Scientist: The site's most distinctive residue is a phenylalanine on a strand of the target, just past a loop bearing another phenylalanine and a leucine. The target is a STAS domain-containing protein from Clostridiaceae, and the binder is a 90-residue minibinder.

Target: MEKNKYPSCDVAGGGKVFLKGTKNGEKFKIIEMSAEEIKIKTSMKLELDAIVDLNISLESFLFEIDLKAIGKVVEKLESTEKYRIELIELSDKVKEEIDEIMRSTCNLD

Starting binder: DREELFEKLIEIFEEMAEKIEERQKDGEEDGEEREEIRRMLLRALWELMRIRFIVYRSEEDDNIRIRPNEDGVEELLEAAEEELEEEEEQ

A model of the two together, with the target as the first chain:
């Protein structure tokens, strides 16, 4: 199993996912997240290569963290409601900031 | 306003870290329960400093917004105040 240079971790959180050009998003729950990708569970029907807007909400003991990103659906996971989405158009600076947030808020393992 | 709260929290925790270092050098002994609370507060301070640095760097970036969780901050402040004040009130 290949590991990216930004490890994924299991975080408690969720948010809304929007197909590009729509105003009404659907809620999602985070399965795993890193600075480069997010795995979500949502009832929204997503096709491979779809471009989405993601409003991601994380909560830790001391912080509430909102992340906005553009994503591309790259994989439909084992169930029809689970998707792996690549976070695109992020600069290396923003990726490093997200990685620090993930390391600071991640529930171990 | 909330940024001021974060800065005040960091100042308080830095002061507590200095006091803990001074007590260890002098060989002062607190109860183990209080020492555990201080270690948790110092760990929280280190995590606060990491996130605060990101907040200041990302202020011009609309991708990331970080705010204090008021319930968690209040619990931590109450624990810190209890630890600092208990011996002054007698």
């Amino acid at each position: 199993m290949e590991k990216n240079k930004y490890p994924s971790c299991d975080v408690a959180g969720g948010g809304k996912v929007f197909l590009k050009g729509t105003k009404n998003g659907e809620k999602f729950k985070i399965i795993e997240m890193s600075a480069e990708e997010i795995k979500i569970k949502t009832s929204m029907k997503l096709e491979l290569d779809a471009i989405v807007d993601l409003n991601i909400s994380l909560e830790s003991f001391l912080f509430e963290i909102d992340l906005k990103a553009i994503g591309k659906v790259v994989e439909k996971l084992e169930s029809t409601e689970k998707y792996r989405i690549e976070l695109i158009e992020l600069s290396d600076k923003v990726k490093e900031e997200i990685d620090e947030i993930m390391r600071s808020t991640c529930n171990l393992d | 306003d909330r940024e001021e709260l974060f800065e005040k929290l960091i100042e308080i925790f830095e002061e507590m870290a200095e006091k803990i270092e001074e007590r260890q050098k002098d060989g002062e002994e607190d109860g183990e329960e209080r020492e555990e609370i201080r270690r948790m507060l110092l760990r929280a301070l280190w995590e606060l400093m990491r996130i605060r640095f990101i907040v200041y760097r990302s202020e011009e970036d609309d991708n990331i917004r970080i705010r204090p969780n008021e319930d968690g901050v209040e619990e931590l402040l109450e624990a810190a105040e209890e630890e600092l004040e208990e011996e002054e009130e007698q």

Colleague: Every structure and outcome here is a computer prediction, not a measurement. Edited residues are always the binder's, and the residues they touch are the target's. At the start, the binder's second helix lies over the target's Phe63 and Ile101, while its strand pairs with the target's Glu64 and Asp66.

Scientist: The first step puts histidine in place of Arg43, alanine in place of Leu48 and glycine in place of Asp62. Leu48 rests on Leu62 and Phe63, Asp62 grazes Lys68, and Arg43 has no lasting contact. What happens?

Colleague: Predicted binding is much weaker, with no reliable pose, so the start remains the parent sequence. Alanine may leave the target's hydrophobic residues uncovered, but the edits cannot be separated.

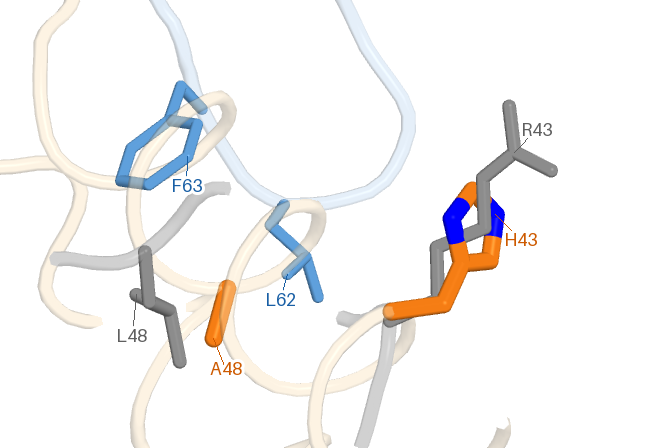
Histidine at 43 and alanine at 48, overlaid on the parent's pose near the target's Leu62 and Phe63, with old side chains gray, new ones orange and target residues blue. Only one of the repeated predictions is pictured each time, with dashes for its possible hydrogen bonds; the text counts only contacts that most of the models share.

Scientist: What about phenylalanine in place of Ile51, which touches Phe63 and Ser104, and histidine in place of Ser58, which brushes Glu97?

Colleague: The pair is predicted to be neutral and is not kept. The ring also reaches Ile65 and histidine hydrogen-bonds to Glu97, but the binder's Arg50 loses its salt bridge to Glu100, perhaps offsetting the gains.

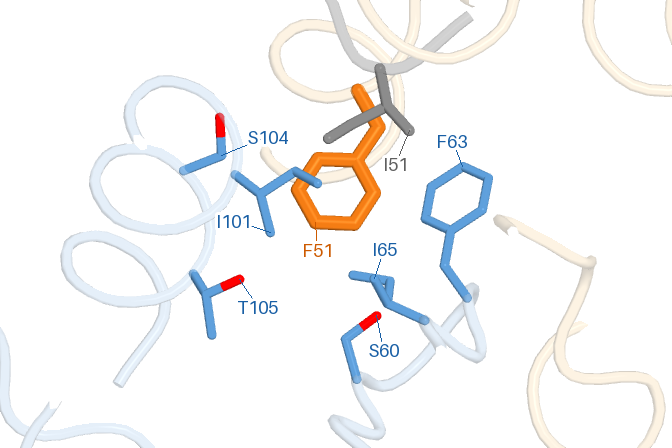
Phenylalanine at 51 near the target's Phe63, Ile65 and Ser104.

Scientist: Now take glutamine in place of Leu48, over Leu62 and Phe63, and phenylalanine in place of Asp61, which sits near the similarly charged Glu97.

Colleague: Predicted affinity is about the same, so the parent sequence stays. Glutamine retains the packing and hydrogen-bonds to Ser60, while phenylalanine meets Lys93, Val94 and Glu97. Contacts lost elsewhere may cancel any benefit.

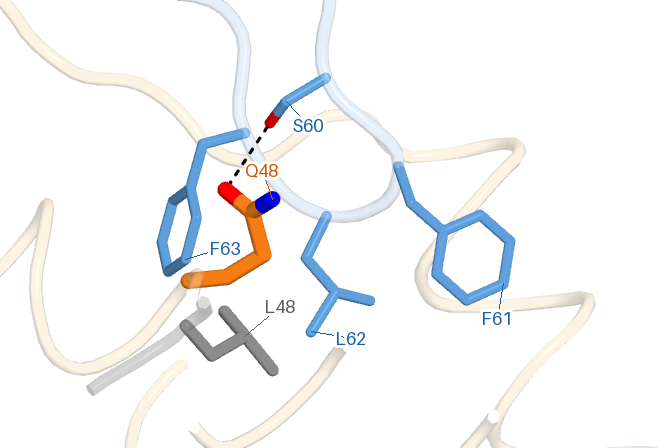
Glutamine at 48 near the target's Ser60, Leu62 and Phe63, with the old binder overlaid on the new pose.

Scientist: And glutamine in place of Leu48 with tryptophan in place of Ile64, a strand residue against Leu67, Glu97 and Ile101?

Colleague: That is far less likely to bind, by the model, and yields no credible pose. Since the glutamine was tolerated before, the likelier cause is tryptophan crowding the space between the target's strand and helix.

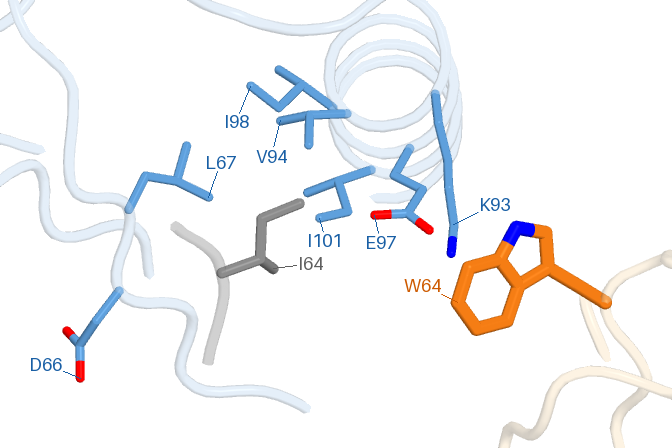
Tryptophan at 64, overlaid on the parent's pose near the target's Leu67, Glu97 and Ile101.

Scientist: Suppose glutamine goes in place of Glu47, which skims Phe63 and Ser104, and alanine in place of Gly72, which skims Phe61 and Leu62.

Colleague: Predicted binding is stronger, and this becomes the parent sequence. Gln47 hydrogen-bonds to Ser60 and the backbone of Ser60 and Leu62, and lies against Phe61 and Phe63. Ala72 meets Leu62, as do the binder's Phe13 and Val73. An amide can donate hydrogen bonds that a carboxylate cannot, which may suit this loop, though alanine could share the credit.

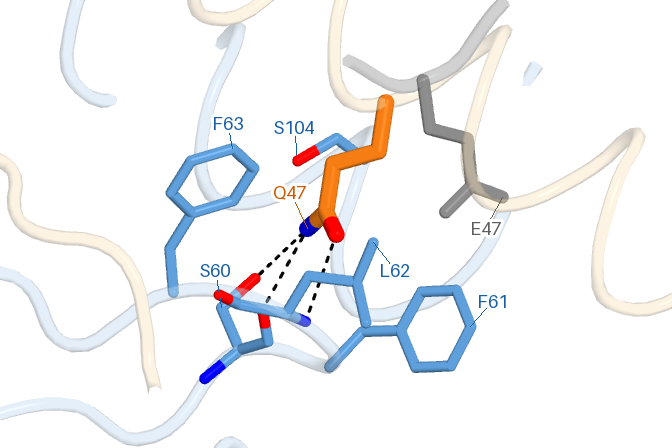
Glutamine at 47 near the target's Ser60, Phe61, Leu62 and Phe63.

Scientist: How about tryptophan in place of Phe13, now on Leu62, and proline in place of Arg50, which pairs with Glu100 and touches Ser104?

Colleague: It is predicted to bind worse. Tryptophan loses Leu62, proline hardly reaches the target, and the binder's Gln47 loses its bonds to the loop backbone. Proline may distort the helix carrying both residues.

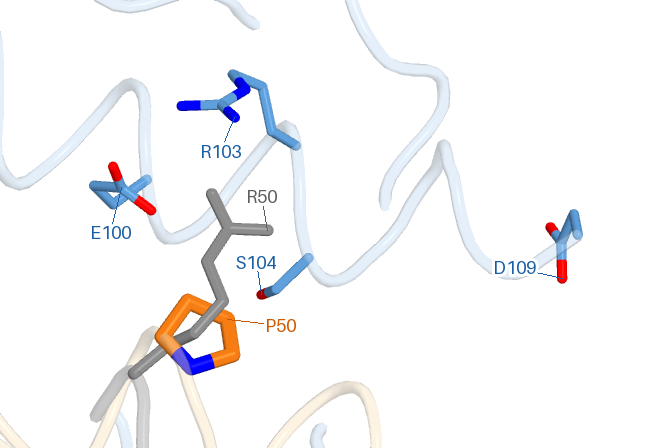
Proline at 50 near the target's Glu100 and Ser104.

Scientist: On the strand, Ile64 touches Leu67, Glu97 and Ile101, and Ile66 touches Phe63 and Ile65. What of tyrosine in place of Ile64 and leucine in place of Ile66?

Colleague: Predicted affinity is lower. Tyrosine hydrogen-bonds to Glu97 but leaves Leu67, and leucine trades Phe63 for Ile101. Isoleucine's shape, which suits strands, may fit these spots better.

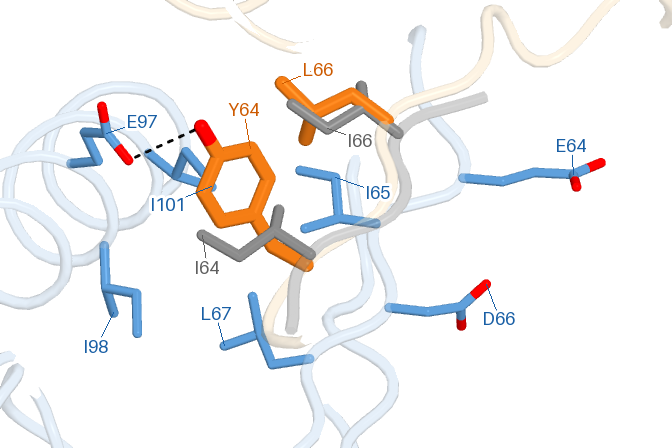
Tyrosine at 64 and leucine at 66 near the target's Ile65, Leu67, Glu97 and Ile101.

Scientist: Then consider valine in place of Ala44, against Phe61 and Leu62, and arginine in place of Ile66, against Phe63 and Ile65.

Colleague: This is predicted to be strongly deleterious, and no dependable pose emerges. Arginine would bring charge into a hydrophobic patch, and valine may crowd the target's loop.

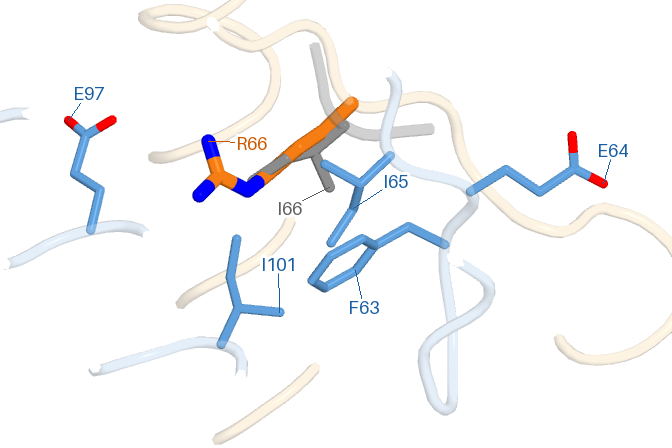
Arginine at 66, overlaid on the parent's pose near the target's Phe63 and Ile65.

Scientist: Another step has glutamate in place of Arg50, valine in place of Arg65 and valine in place of Pro68. Arg50 pairs with Glu100, Arg65 makes backbone hydrogen bonds with Asp66, and Pro68 grazes Leu62 through Glu64.

Colleague: Predicted binding is essentially unchanged, and the edits are dropped. Val65 preserves the backbone pairing and Val68 meets Phe63. Glu50 cannot pair with Glu100, but the binder's Arg57 takes over, suggesting that Arg50 is replaceable.

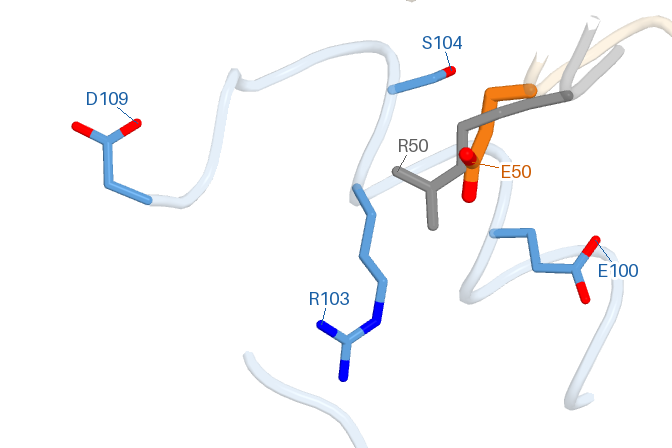
Glutamate at 50 near the target's Glu100 and Ser104.

Scientist: What follows from leucine in place of Phe13, on Leu62, and histidine in place of Ile51, on Phe63?

Colleague: The variant is less likely to bind, by the model. Neither new residue holds a contact. Leucine may be too short, and histidine too polar for that surface.

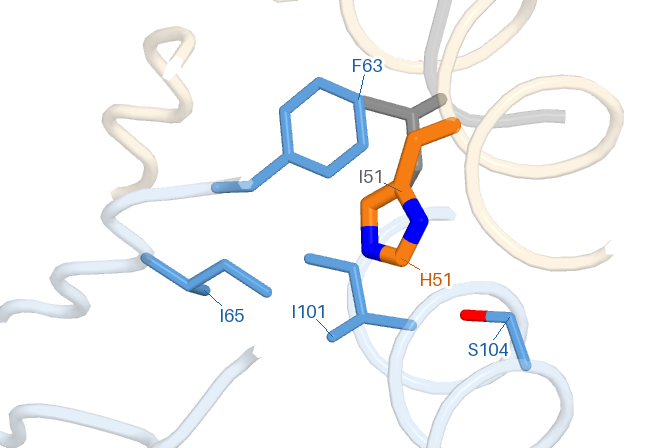
Histidine at 51 near the target's Phe63, Ile65 and Ile101.

Scientist: Take phenylalanine in place of Ile51, histidine in place of Ser58 and glycine in place of Asp62. The old residues respectively touch Phe63, brush Glu97 and graze Lys68.

Colleague: Predicted affinity is much higher, making this the parent sequence. Phe51 spans Phe63, Ile65, Ile101 and Ser104, His58 hydrogen-bonds to Glu97, and Gly62 makes no lasting contact. The binder's Arg43 and Gln47 gain hydrogen bonds to Ser104. The first two edits were neutral earlier, so the gain may depend on glycine relaxing the binder's loop, on the inherited Gln47 and Ala72, or on both.

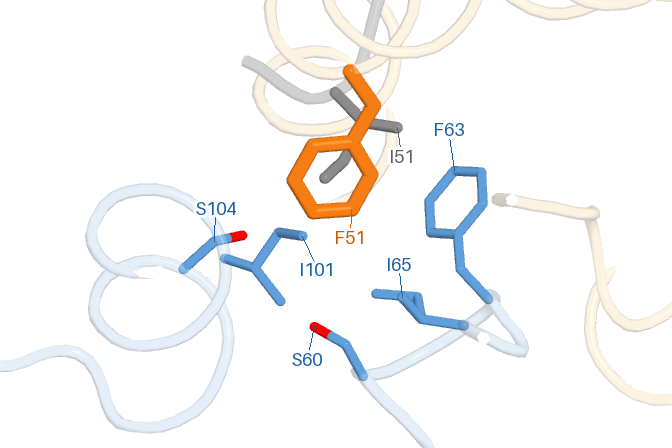
Phenylalanine at 51 near the target's Phe63, Ile65, Ile101 and Ser104.

Scientist: Arg43 now touches Phe61 and bonds to the backbone of Ser104 and Thr105. Arg67 forms salt bridges with Glu64 and Asp66, and Val73 touches Leu62. What about aspartate in place of Arg43, lysine in place of Arg67 and alanine in place of Val73?

Colleague: Predicted binding is far weaker. Asp43 and Ala73 lose contact, while Lys67 keeps Glu64 but not Asp66. Shortening the side chains probably loosens the hold on the target's loop.

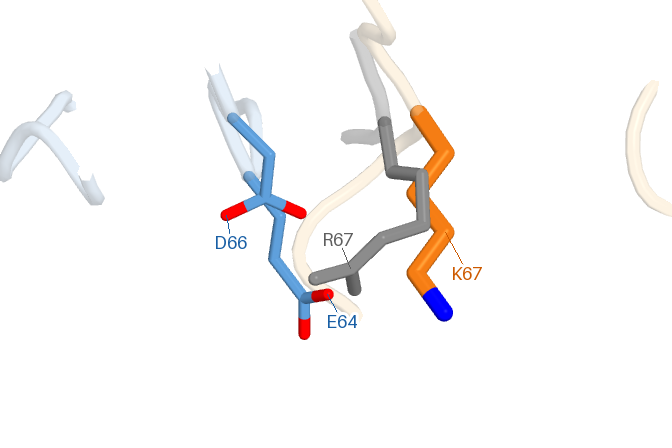
Lysine at 67 near the target's Glu64 and Asp66.

Scientist: And leucine in place of Met40, glutamate in place of Arg43, and leucine in place of Ile64? The first two touch Phe61, the third Leu67.

Colleague: That is predicted to bind much worse. Leu64 adds Val94 and Glu97, but Leu40 and Glu43 lose the target. Uncovering Phe61 and giving up arginine's backbone bonds plausibly outweigh the extra packing.

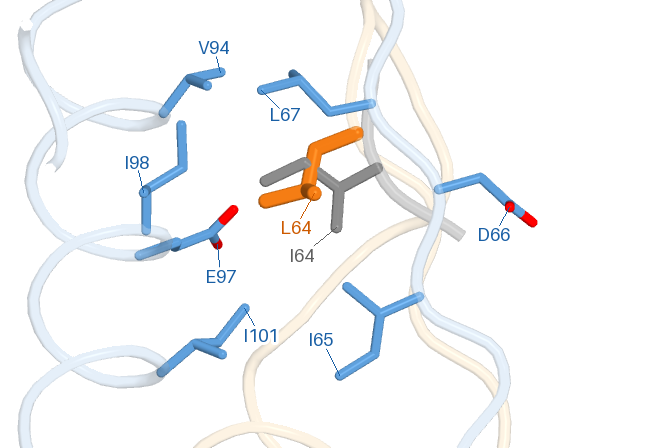
Leucine at 64 near the target's Leu67, Val94 and Glu97.

Scientist: Gln47 bonds to Ser60 and Ser104 and lies on Phe61 and Phe63. What if leucine goes in place of Gln47, and also in place of Arg43, beside Phe61?

Colleague: Predicted affinity is far lower, with no trustworthy pose. Leucine's side chain cannot hydrogen-bond, so hydrophobicity alone seems insufficient here.

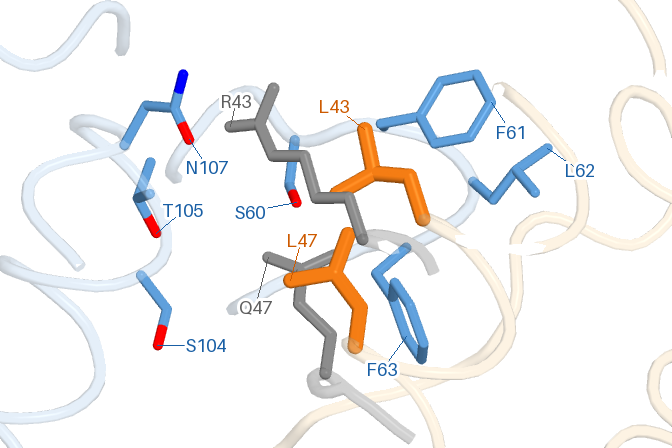
Leucines at 43 and 47, overlaid on the parent's pose near the target's Ser60, Phe61, Phe63 and Ser104.

Scientist: Consider glycine in place of Ala44, now only brushing Phe61 and Leu62, and glutamine in place of Asn63, which bonds to the backbone of Lys68.

Colleague: The pair is predicted to be beneficial and enters the parent sequence. Gln63 keeps the backbone pairing and reaches Val94. Gly44 still just brushes the loop, but the binder's Gln47 regains a bond to Ser60's backbone. Glycine may let the loop settle closer, though neither edit is tested alone.

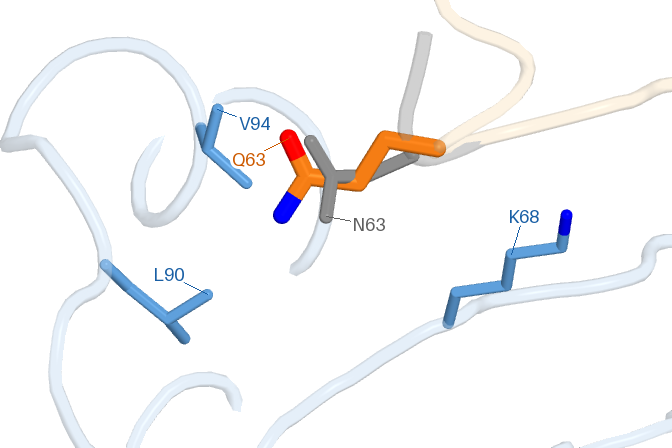
Glutamine at 63 near the target's Lys68, Leu90 and Val94.

Scientist: How does alanine fare in place of Phe13, on Leu62, with phenylalanine in place of Arg65, whose backbone pairs with Asp66?

Colleague: It is much less likely to bind, by the model. The pairing survives, but Ala13 loses Leu62 and the binder's Gln47 loses Ser60. Since valine was tolerated at 65, removing the ring at 13 is the likelier cause.

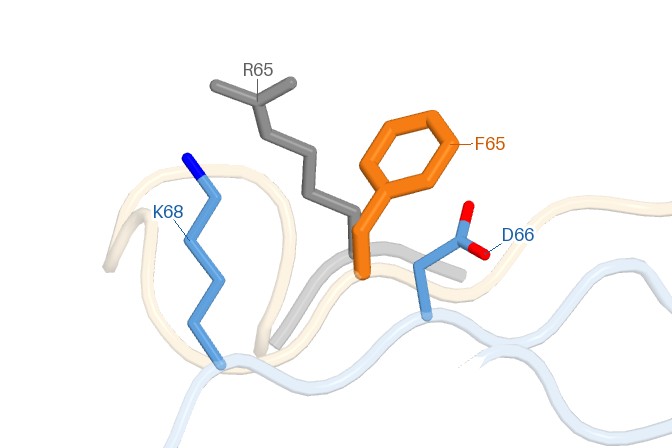
Phenylalanine at 65 near the target's Asp66 and Lys68.

Scientist: What about valine in place of Gln47, with its bonds to Ser60 and Ser104, and glutamine in place of Pro68, now on Phe63?

Colleague: Predicted binding is much weaker. Gln68 still touches Phe63, and Val47 meets Phe63 and Leu108, but the hydrogen bonds at 47 vanish. As with leucine there, the missing amide probably matters.

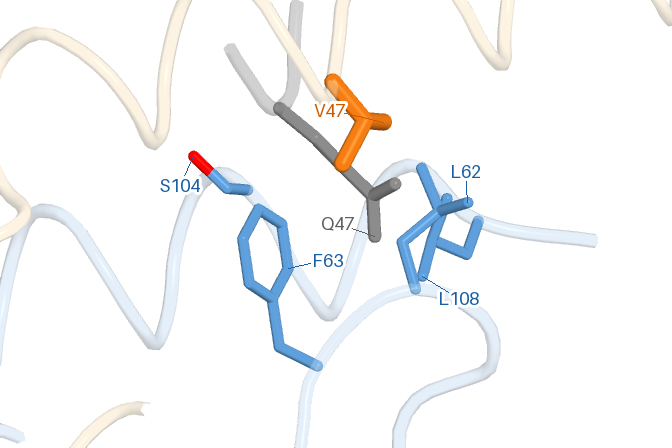
Valine at 47 near the target's Phe63, Ser104 and Leu108, with the old binder overlaid on the new pose.

Scientist: Both Phe13 and Val73 touch Leu62. What happens with leucine in place of Phe13 and isoleucine in place of Val73?

Colleague: Predicted affinity is lower. Ile73 stays on Leu62, whereas Leu13 again loses it, which points toward the change at 13.

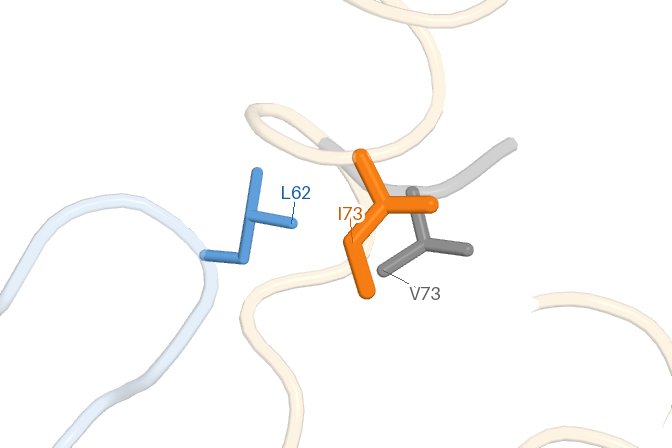
Isoleucine at 73 near the target's Leu62.

Scientist: And leucine in place of Phe13 with phenylalanine in place of Leu76, which also touches Leu62?

Colleague: That is predicted to bind far worse. Leu13 makes no lasting contact, while Phe76 touches Phe61 and Leu62. The steeper fall casts suspicion on the new ring, although the contacts do not explain it.

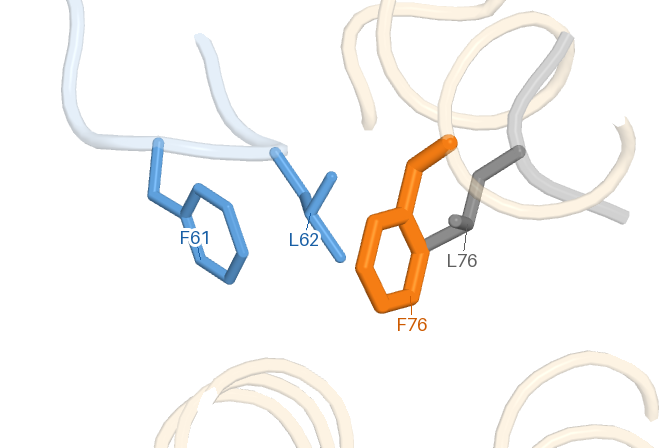
Phenylalanine at 76 near the target's Phe61 and Leu62.

Scientist: Which design comes out best?

Colleague: The one carrying Gly44, Gln47, Phe51, His58, Gly62, Gln63 and Ala72. Its modelled interface is confident, and it is predicted to bind far better than the start.

Final binder: DREELFEKLIEIFEEMAEKIEERQKDGEEDGEEREEIRRMLLRGLWQLMRFRFIVYRHEEDGQIRIRPNEDAVEELLEAAEEELEEEEEQ

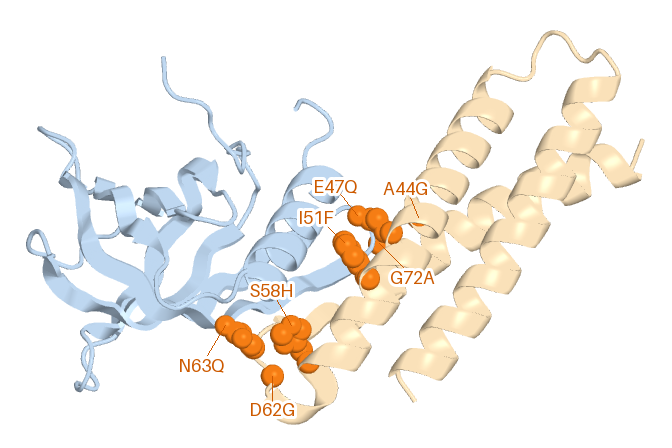
The final complex, with the target pale blue, the binder pale orange and side chains that differ from the start as orange spheres.

Scientist: So what does this target want from a binder?

Colleague: The predictions favor hydrophobic cover for the target's Phe61, Leu62 and Phe63. The binder's Met40 and Arg43 cover the first, Phe13, Val73 and Leu76 the second, and Phe6, Leu48, Phe51 and Ile66 the third, with Phe51 extending to the target's Ile65 and Ile101.

They also favor hydrogen-bond donors beside that patch: the binder's Gln47 for the target's Ser60 and Ser104, Arg43 for the backbone around Thr105, and His58 for Glu97. The binder's strand and flanking loops should keep their backbone pairing with the target's Glu64, Asp66 and Lys68, with isoleucines at binder positions 64 and 66 and little bulk at 44.

They disfavor replacing the binder's Phe13 or Arg43, aliphatic residues at 47, proline at 50, histidine at 51, large rings at 64 and charge at 66. Since the edits all come in groups, each of these preferences is an inference.